Minibinder substitutions against a Dehalococcoides mccartyi sensory box protein

The site on this putative sensory box protein from Dehalococcoides mccartyi is largely hydrophobic, with aliphatic and aromatic side chains spread over strands, a helix and adjoining loops. A binder has to cover this uneven, oily surface while accommodating the asparagine, arginine and other polar groups scattered across it.

Target sequence: MQEEQSHINTDKSANPPVLNDWATTLLDAAPIAFYLLDKDLRVIEANAKGIEFLGKKSRSEVINRNIMDVAPGIPPIHIHSYKQILKTGIPKICPSIKAWPTVGENRYINSIRFPVRDGLGIIVTDITDQYKLERELKKIKPSLKSWLQPM

Starting sequence of the 64-residue helical minibinder: MTDEEWDSLFEILYGIAEAFSKYTKDPKKKKKVEALIKLVLEMKKTRDEKIAEEVIEEIFELLQ

Predicted complex (target, then binder):
Amino acid sequence: MQEEQSHINTDKSANPPVLNDWATTLLDAAPIAFYLLDKDLRVIEANAKGIEFLGKKSRSEVINRNIMDVAPGIPPIHIHSYKQILKTGIPKICPSIKAWPTVGENRYINSIRFPVRDGLGIIVTDITDQYKLERELKKIKPSLKSWLQPM
Amino acid sequence: MTDEEWDSLFEILYGIAEAFSKYTKDPKKKKKVEALIKLVLEMKKTRDEKIAEEVIEEIFELLQ
């Protein structure tokens, strides 16, 4: 018959992580932000660097929330990209994109987006220092640039 | 560690490696990506946490 009550909000599968605690901790061993989203762009999992990158203090502020709510201002082109990957299963690498939200200065990131099961994995690395250096090198006259060896 | 947890970790790390494989054009980086893929597959077979750590370190280096 009808079985309502806490079953709606206490389904054990509502928060089952794809990753366990040690795997999430392992992803924190490198300075990368990681997110796992479901097909509705809800955050299923995130590592500590990913929570920090969103400007949040704890997992509870991120997990089970739509990415657009925890990172307001994501340009629509990136939301479209997430949806395309979910539909096609084809990963994408987005270098040197402007990040939002920022912590008081323009930030630039590399973003890797890939399918995982029925969801979407996202890796983000902050490349702001490298981006600014490359812009400074472009201001140098071509004849002077031959003295600088890129790494 | 359960089979599901290892499978989930493998799927995530392999997904990252395949994204690099699809879009990496630099021959030196391509060699690193090929080695990464072999390492991820070894991680799957052995379920060795140290190999998993090596995979994540290689991914970070590729992100530089």

All structures and binding effects here are computed rather than measured, so they may be mistaken. Each mutant is made from, and compared with, the working design, meaning the best binder so far. Substitutions are always in the binder.

1. I16L and F20D change helix 1, where Ile16 rests on target Phe114 and Ile123, and Phe20 on target Ile93 and Ile112. Predicted affinity decreases sharply, and the starting design stays. No reliable pose emerges. A carboxylate facing isoleucines is probably costly, although its effect cannot be separated from that of I16L.

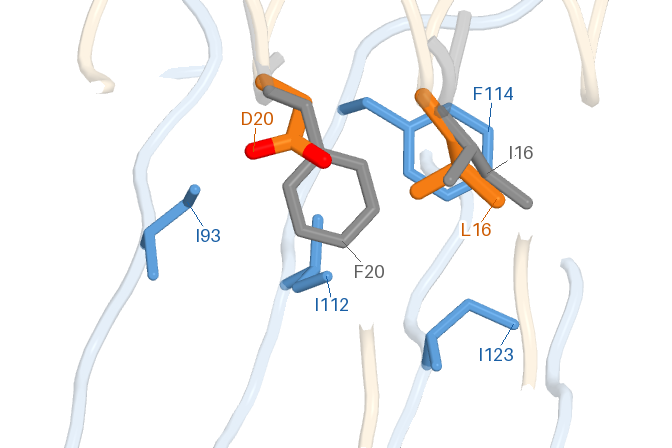
I16L and F20D by target Ile93, Ile112, Phe114 and Ile123, with old side chains gray, new ones orange and target residues blue. The close-ups each come from a single predicted structure, whose polar contacts are dashed; the discussion ignores those that don't recur across predictions.

2. L9V shortens a helix 1 residue touching target Trp22, and E53D shortens a helix 3 residue touching target Leu26. The mutant is expected to be a much weaker binder and is dropped. Its placement is uncertain, but the shorter side chains may fail to reach the target helix.

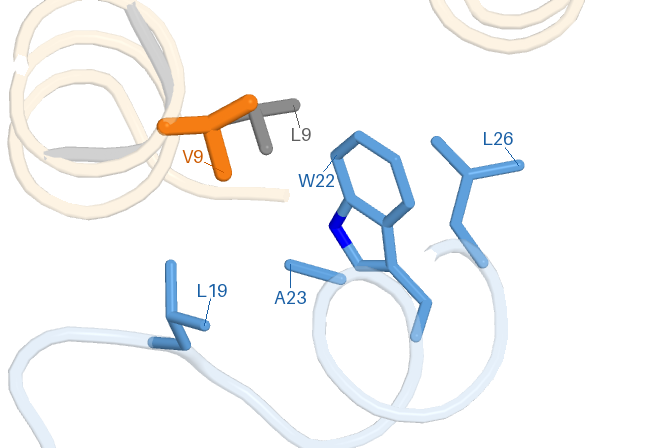
L9V overlaid on the earlier pose, near target Leu19, Trp22, Ala23 and Leu26.

3. M1L and E4L put leucines near the binder's N-terminus, where Met1 lies against target Trp22 and Glu4 grazes target Arg117. Computed binding goes down steeply, so neither is kept. With no dependable model of the complex, contacts cannot explain the loss.

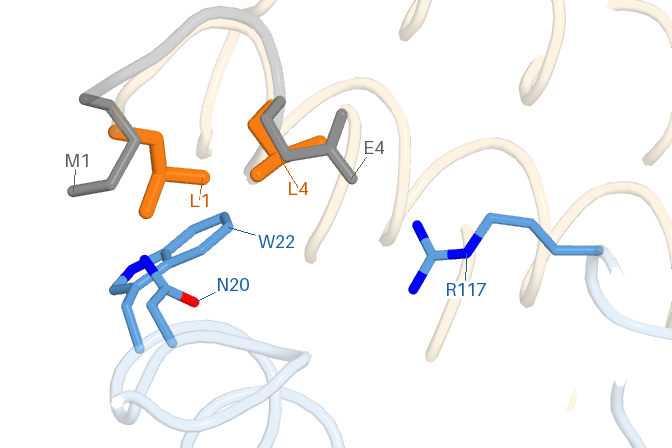
M1L and E4L with target Asn20, Trp22 and Arg117.

4. E5Y replaces a helix 1 glutamate hydrogen-bonded to target Asn20, while E49D shortens a helix 3 glutamate lying on target Trp22. The pair is expected to hurt greatly and is discarded. The binding mode is unresolved; either substitution could disturb the fit where the target's loop meets its helix.

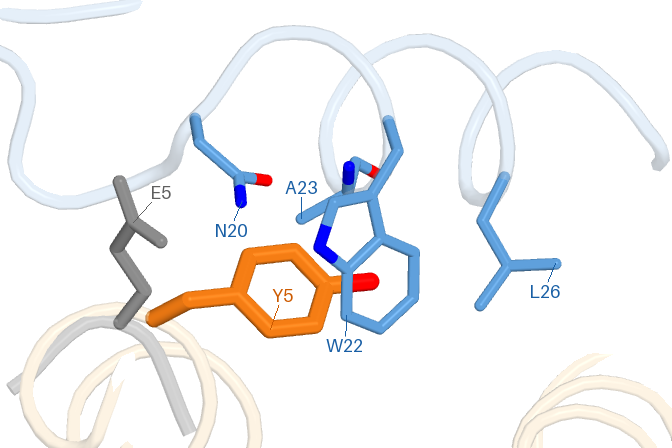
E5Y overlaid on the earlier pose, near target Asn20, Trp22, Ala23 and Leu26.

5. I12M alters a helix 1 residue nestled among target Leu19, Phe34 and Phe114, and E49Y alters a neighbor of target Trp22. A large decrease in predicted affinity leaves the working design unchanged. There is no trustworthy pose, but flexible methionine may fill the hydrophobic cluster poorly, or tyrosine may crowd the tryptophan.

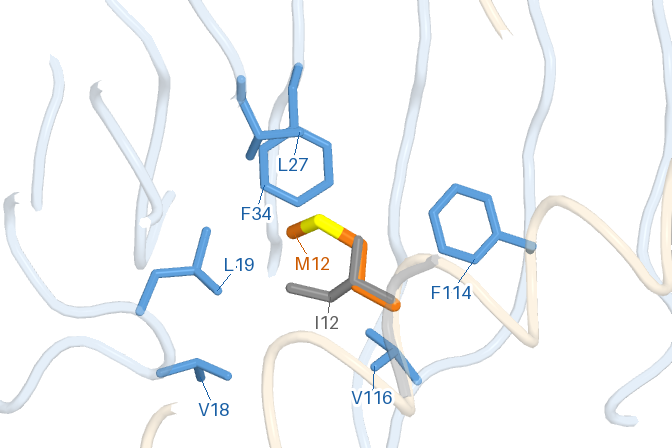
I12M overlaid on the earlier pose, among target Leu19, Phe34, Phe114 and Val116.

6. I12E, E53L and I56F come together. Binder Ile12 occupies the same cluster, Glu53 touches target Leu26, and Ile56 in helix 3 meets target Leu26 and Leu27. Computed binding goes far down, and the set is dropped. The mutant cannot be placed reliably. Burying a charge at position 12 is a plausible cause, and the bulkier ring at 56 may contribute.

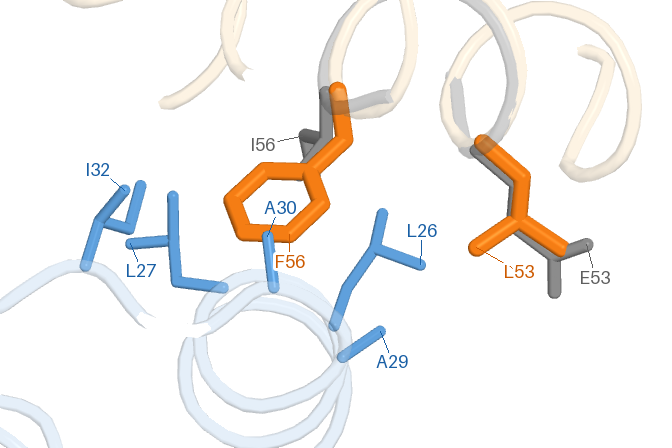
I56F and E53L overlaid on the earlier pose, near target Leu26, Leu27, Ala29, Ala30 and Ile32.

7. E5Y is paired with W6V, replacing the helix 1 residues that hydrogen-bond to target Asn20 and lean on target Trp22, respectively. A much weaker binder is expected, and neither is retained. Tyr5 spreads along target Pro17 through Asn20 without the hydrogen bond, Val6 hardly reaches target Trp22, and binder Leu9 gains target Leu27. The added packing apparently cannot repay the lost polar and aromatic interactions.

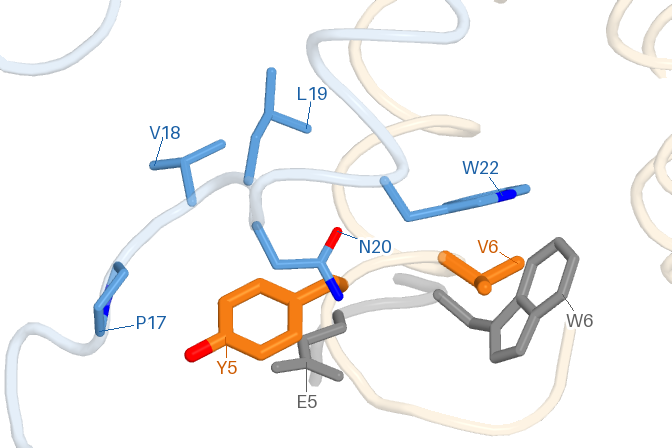
E5Y and W6V with target Pro17, Val18, Leu19, Asn20 and Trp22.

8. F20W enlarges the ring on target Ile93 and Ile112, and Q64N shortens the binder's last residue, which brushes target Gln130. Predicted affinity decreases greatly, so the working design stands. No convincing pose is available. The indole may be too large for this spot, though Q64N could share responsibility.

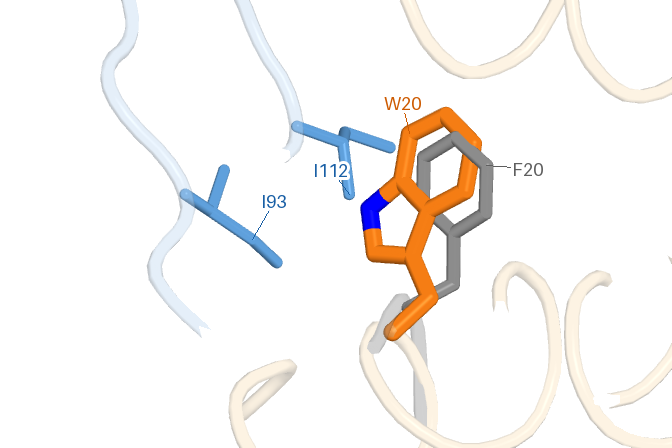
F20W beside target Ile93 and Ile112.

9. M1H, E4F and F60I span both ends of the binder. Met1 touches target Trp22, Glu4 skims target Arg117, and Phe60 in helix 3 covers target Ala30, Pro31 and Ile32. The combination is expected to hurt badly and is set aside. Its geometry is uncertain, but isoleucine may cover that target loop less well than a flat ring.

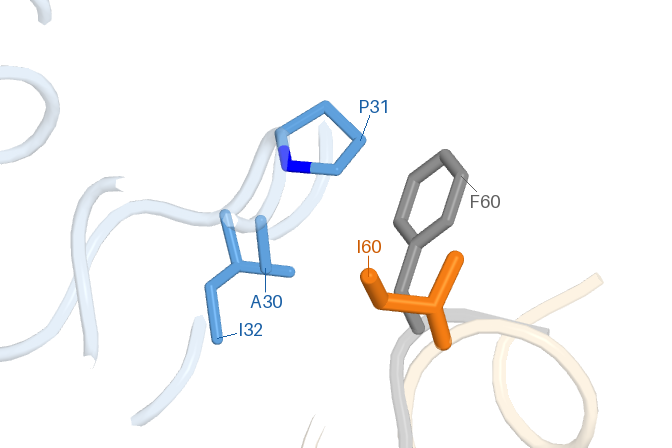
F60I beside target Ala30, Pro31 and Ile32.

10. E5R changes the hydrogen-bond partner of target Asn20, and F20M changes the ring spanning target Ile93 and Ile112. Computed binding goes down sharply, and both are discarded. Arg5 touches target Asn20 and Trp22 without a hydrogen bond, while Met20 reaches only target Ile112. Binder Glu49 gains a hydrogen bond to target Trp22, but binder Met1 and Lys22 lose target Trp22 and Ile90, respectively. Thinner coverage of the strands and the missing bond at position 5 may both matter.

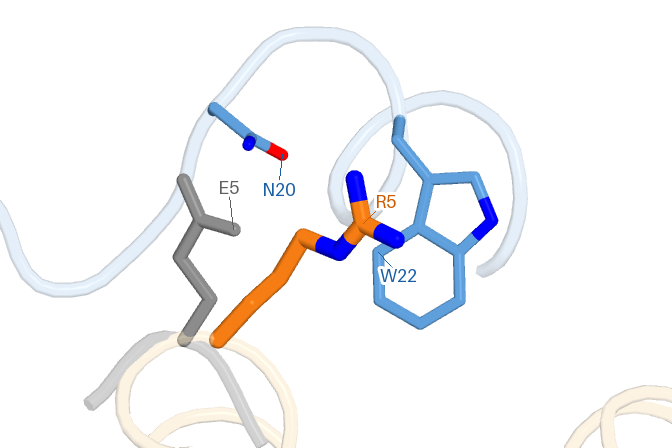
E5R with target Asn20 and Trp22.

11. I12V trims the side chain among target Leu19, Phe34 and Phe114, while A52V enlarges a helix 3 residue just within reach of target Leu26. This mutant is expected to be a far weaker binder and is not kept. It has no dependable pose. Valine might leave a cavity at 12 or crowd the interface at 52.

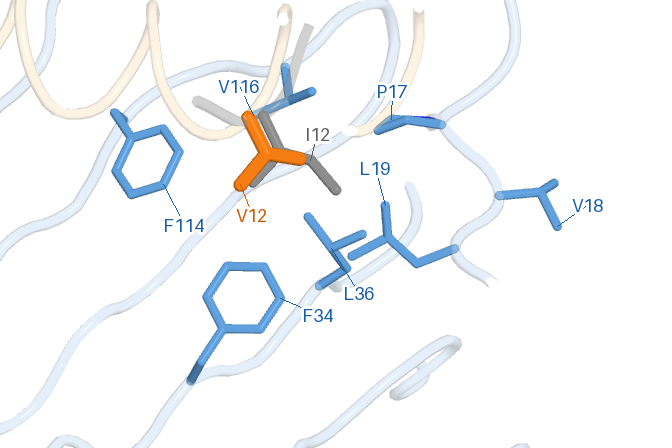
I12V among target Leu19, Phe34, Leu36, Phe114 and Val116.

12. I16V, F20K and L63W all face the target's strands. Ile16 contacts target Phe114 and Ile123, Phe20 target Ile93 and Ile112, and Leu63 in helix 3 target Ile112 and Thr125. Predicted affinity decreases steeply, leaving the starting design in place. Val16 keeps its partners, Lys20 finds no lasting one, and Trp63 retains only target Ile112. Binder Ile12 gains target Val116, but binder Trp6 and Leu9 leave target Trp22, and binder Lys22 leaves target Ile90. Losing the ring at 20 probably contributes.

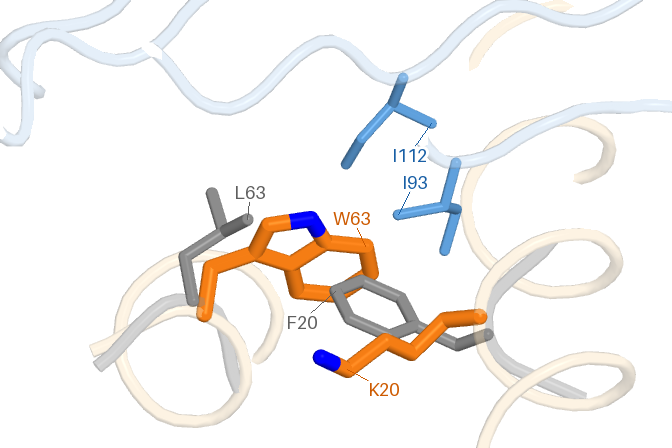
L63W and F20K near target Ile93 and Ile112, with the old binder overlaid on the new pose.

13. K22R changes a helix 1 lysine lying on target Ile90 and Pro91, and E53K reverses the charge beside target Leu26. Predicted affinity increases, and this mutant becomes the working design. Arg22 keeps the same partners, while Lys53 reaches target Ala29 as well as Leu26. Binder Gln64 gains a hydrogen bond to target Gln130, and binder Trp6 loses target Trp22. Lysine's long hydrocarbon stem may suit the target helix while leaving its charge in water, but neither substitution is tested alone.

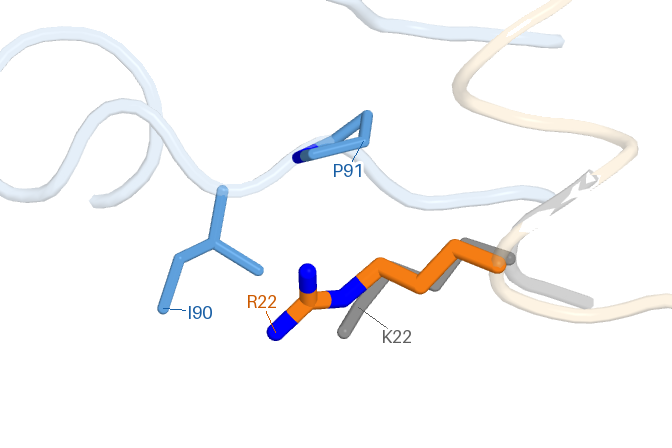
K22R beside target Ile90 and Pro91.

14. E5Q and E18R replace helix 1 glutamates. In the new working design, Glu5 rests on target Leu19 and Trp22, and Glu18 has no persistent target contact. Computed binding goes down a long way, so neither is carried forward. Gln5 only grazes target Val18 and Trp22, Arg18 remains unengaged, and binder Trp6 regains target Trp22. Looser packing at 5 or the shift in charge may be responsible, though the contacts hardly explain so large a loss.

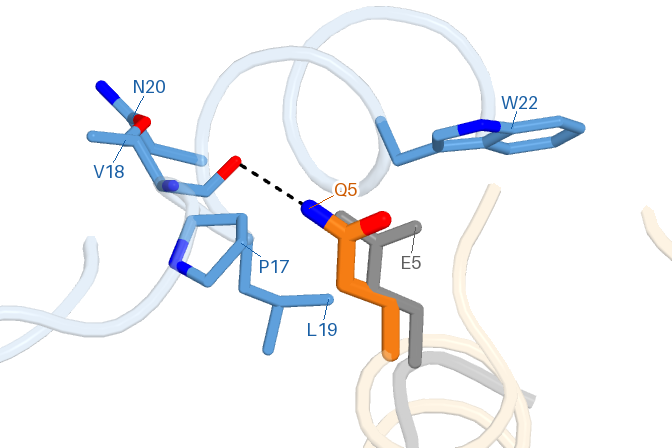
E5Q with target Pro17, Val18, Leu19, Asn20 and Trp22.

15. E4R, E5S and I56L are made together. At this stage Glu4 touches target Val18, Glu5 target Leu19 and Trp22, and Ile56 target Leu26, Leu27 and Ala29. The set is expected to help and joins the working design. Ser5 hydrogen-bonds to target Asn20 and touches target Trp22, Arg4 only brushes target Val18, and Leu56 settles on target Leu27. Binder Trp6, Leu9 and Leu63 gain target Trp22, Leu27 and Ile123, respectively, while binder Met1 and Phe60 lose target Trp22 and Ala30. A small polar residue at 5 and different branching at 56 may let the helices seat better, but no substitution can be credited alone.

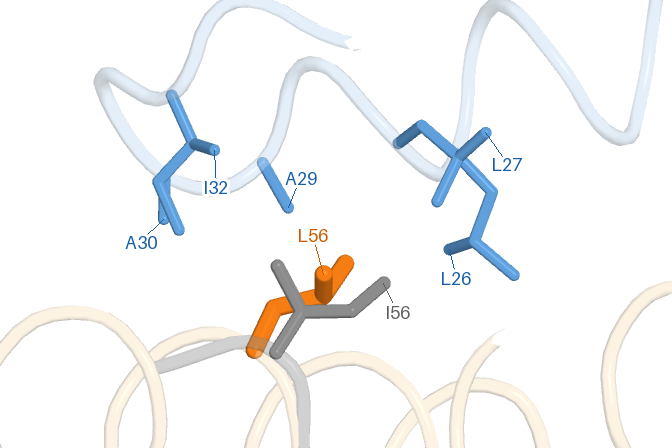
I56L with target Leu26, Leu27, Ala29, Ala30 and Ile32.

16. S8N in helix 1 accompanies E57I and F60L in helix 3. Ser8 touches target Pro17 and hydrogen-bonds to the backbone of target Val18, Glu57 has no stable target partner, and Phe60 covers target Pro31, Ile32 and Thr125. A much weaker binder is expected, and the set is dropped. Asn8 keeps target Pro17 but bonds to target Arg117 instead, Ile57 stays unengaged, and Leu60 meets target Leu26 and Ile32. Binder Leu9 shifts from target Leu27 to Trp22, which binder Met1 also regains, and binder Ala52 loses target Leu26. Losing the backbone bond and the ring's coverage probably outweighs the new contacts.

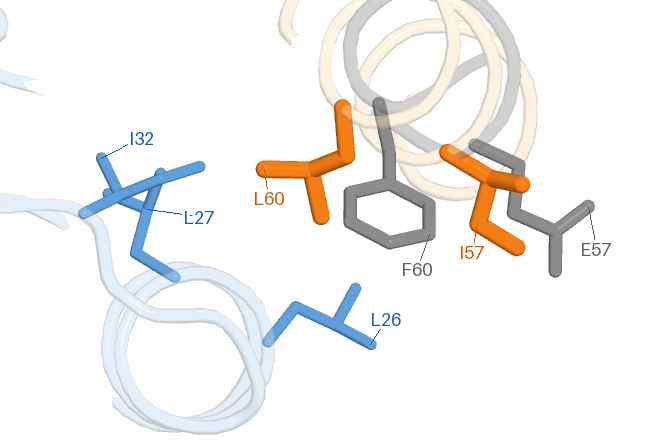
F60L and E57I near target Leu26, Leu27 and Ile32, with the old binder overlaid on the new pose.

The best design overall is mutant 15, carrying E4R, E5S, K22R, E53K and I56L. Its predicted affinity is far higher than the starting design's, and its interface is modelled with confidence.

Final sequence: MTDRSWDSLFEILYGIAEAFSRYTKDPKKKKKVEALIKLVLEMKKTRDEKIAKEVLEEIFELLQ

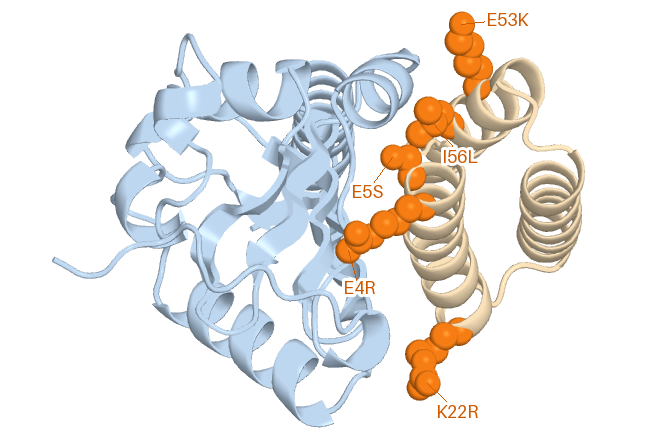
The whole final complex, with the target pale blue, the binder pale orange and side chains that differ from the start as orange spheres.

For this target, the predictions favor a closely fitted hydrophobic face on binder helices 1 and 3. It places Ile12 among target Leu19, Phe34 and Phe114, Ile16 and Leu63 on the target's strands, and Leu9 and Leu56 on target Leu27. Phenylalanine is favored at 20, over target Ile93 and Ile112, and at 60, over target Pro31, Ile32 and Thr125.

Around that face, the predictions favor small hydrogen-bonding serines at binder positions 5 and 8, for target Asn20 and the Val18 backbone, and long basic side chains at 22 and 53. Binder Trp6 and Glu49 both engage target Trp22. The salt bridge from binder Glu11 to target Arg117 and the hydrogen bond from binder Tyr23 to the backbone of target Pro91 persist, though neither position is varied.

The changes to avoid appear to be charge or altered size at binder positions 12 and 20, aliphatic replacements at 60, and bulky residues at 5. Every mutant combines substitutions, so each of these single-position preferences remains an inference.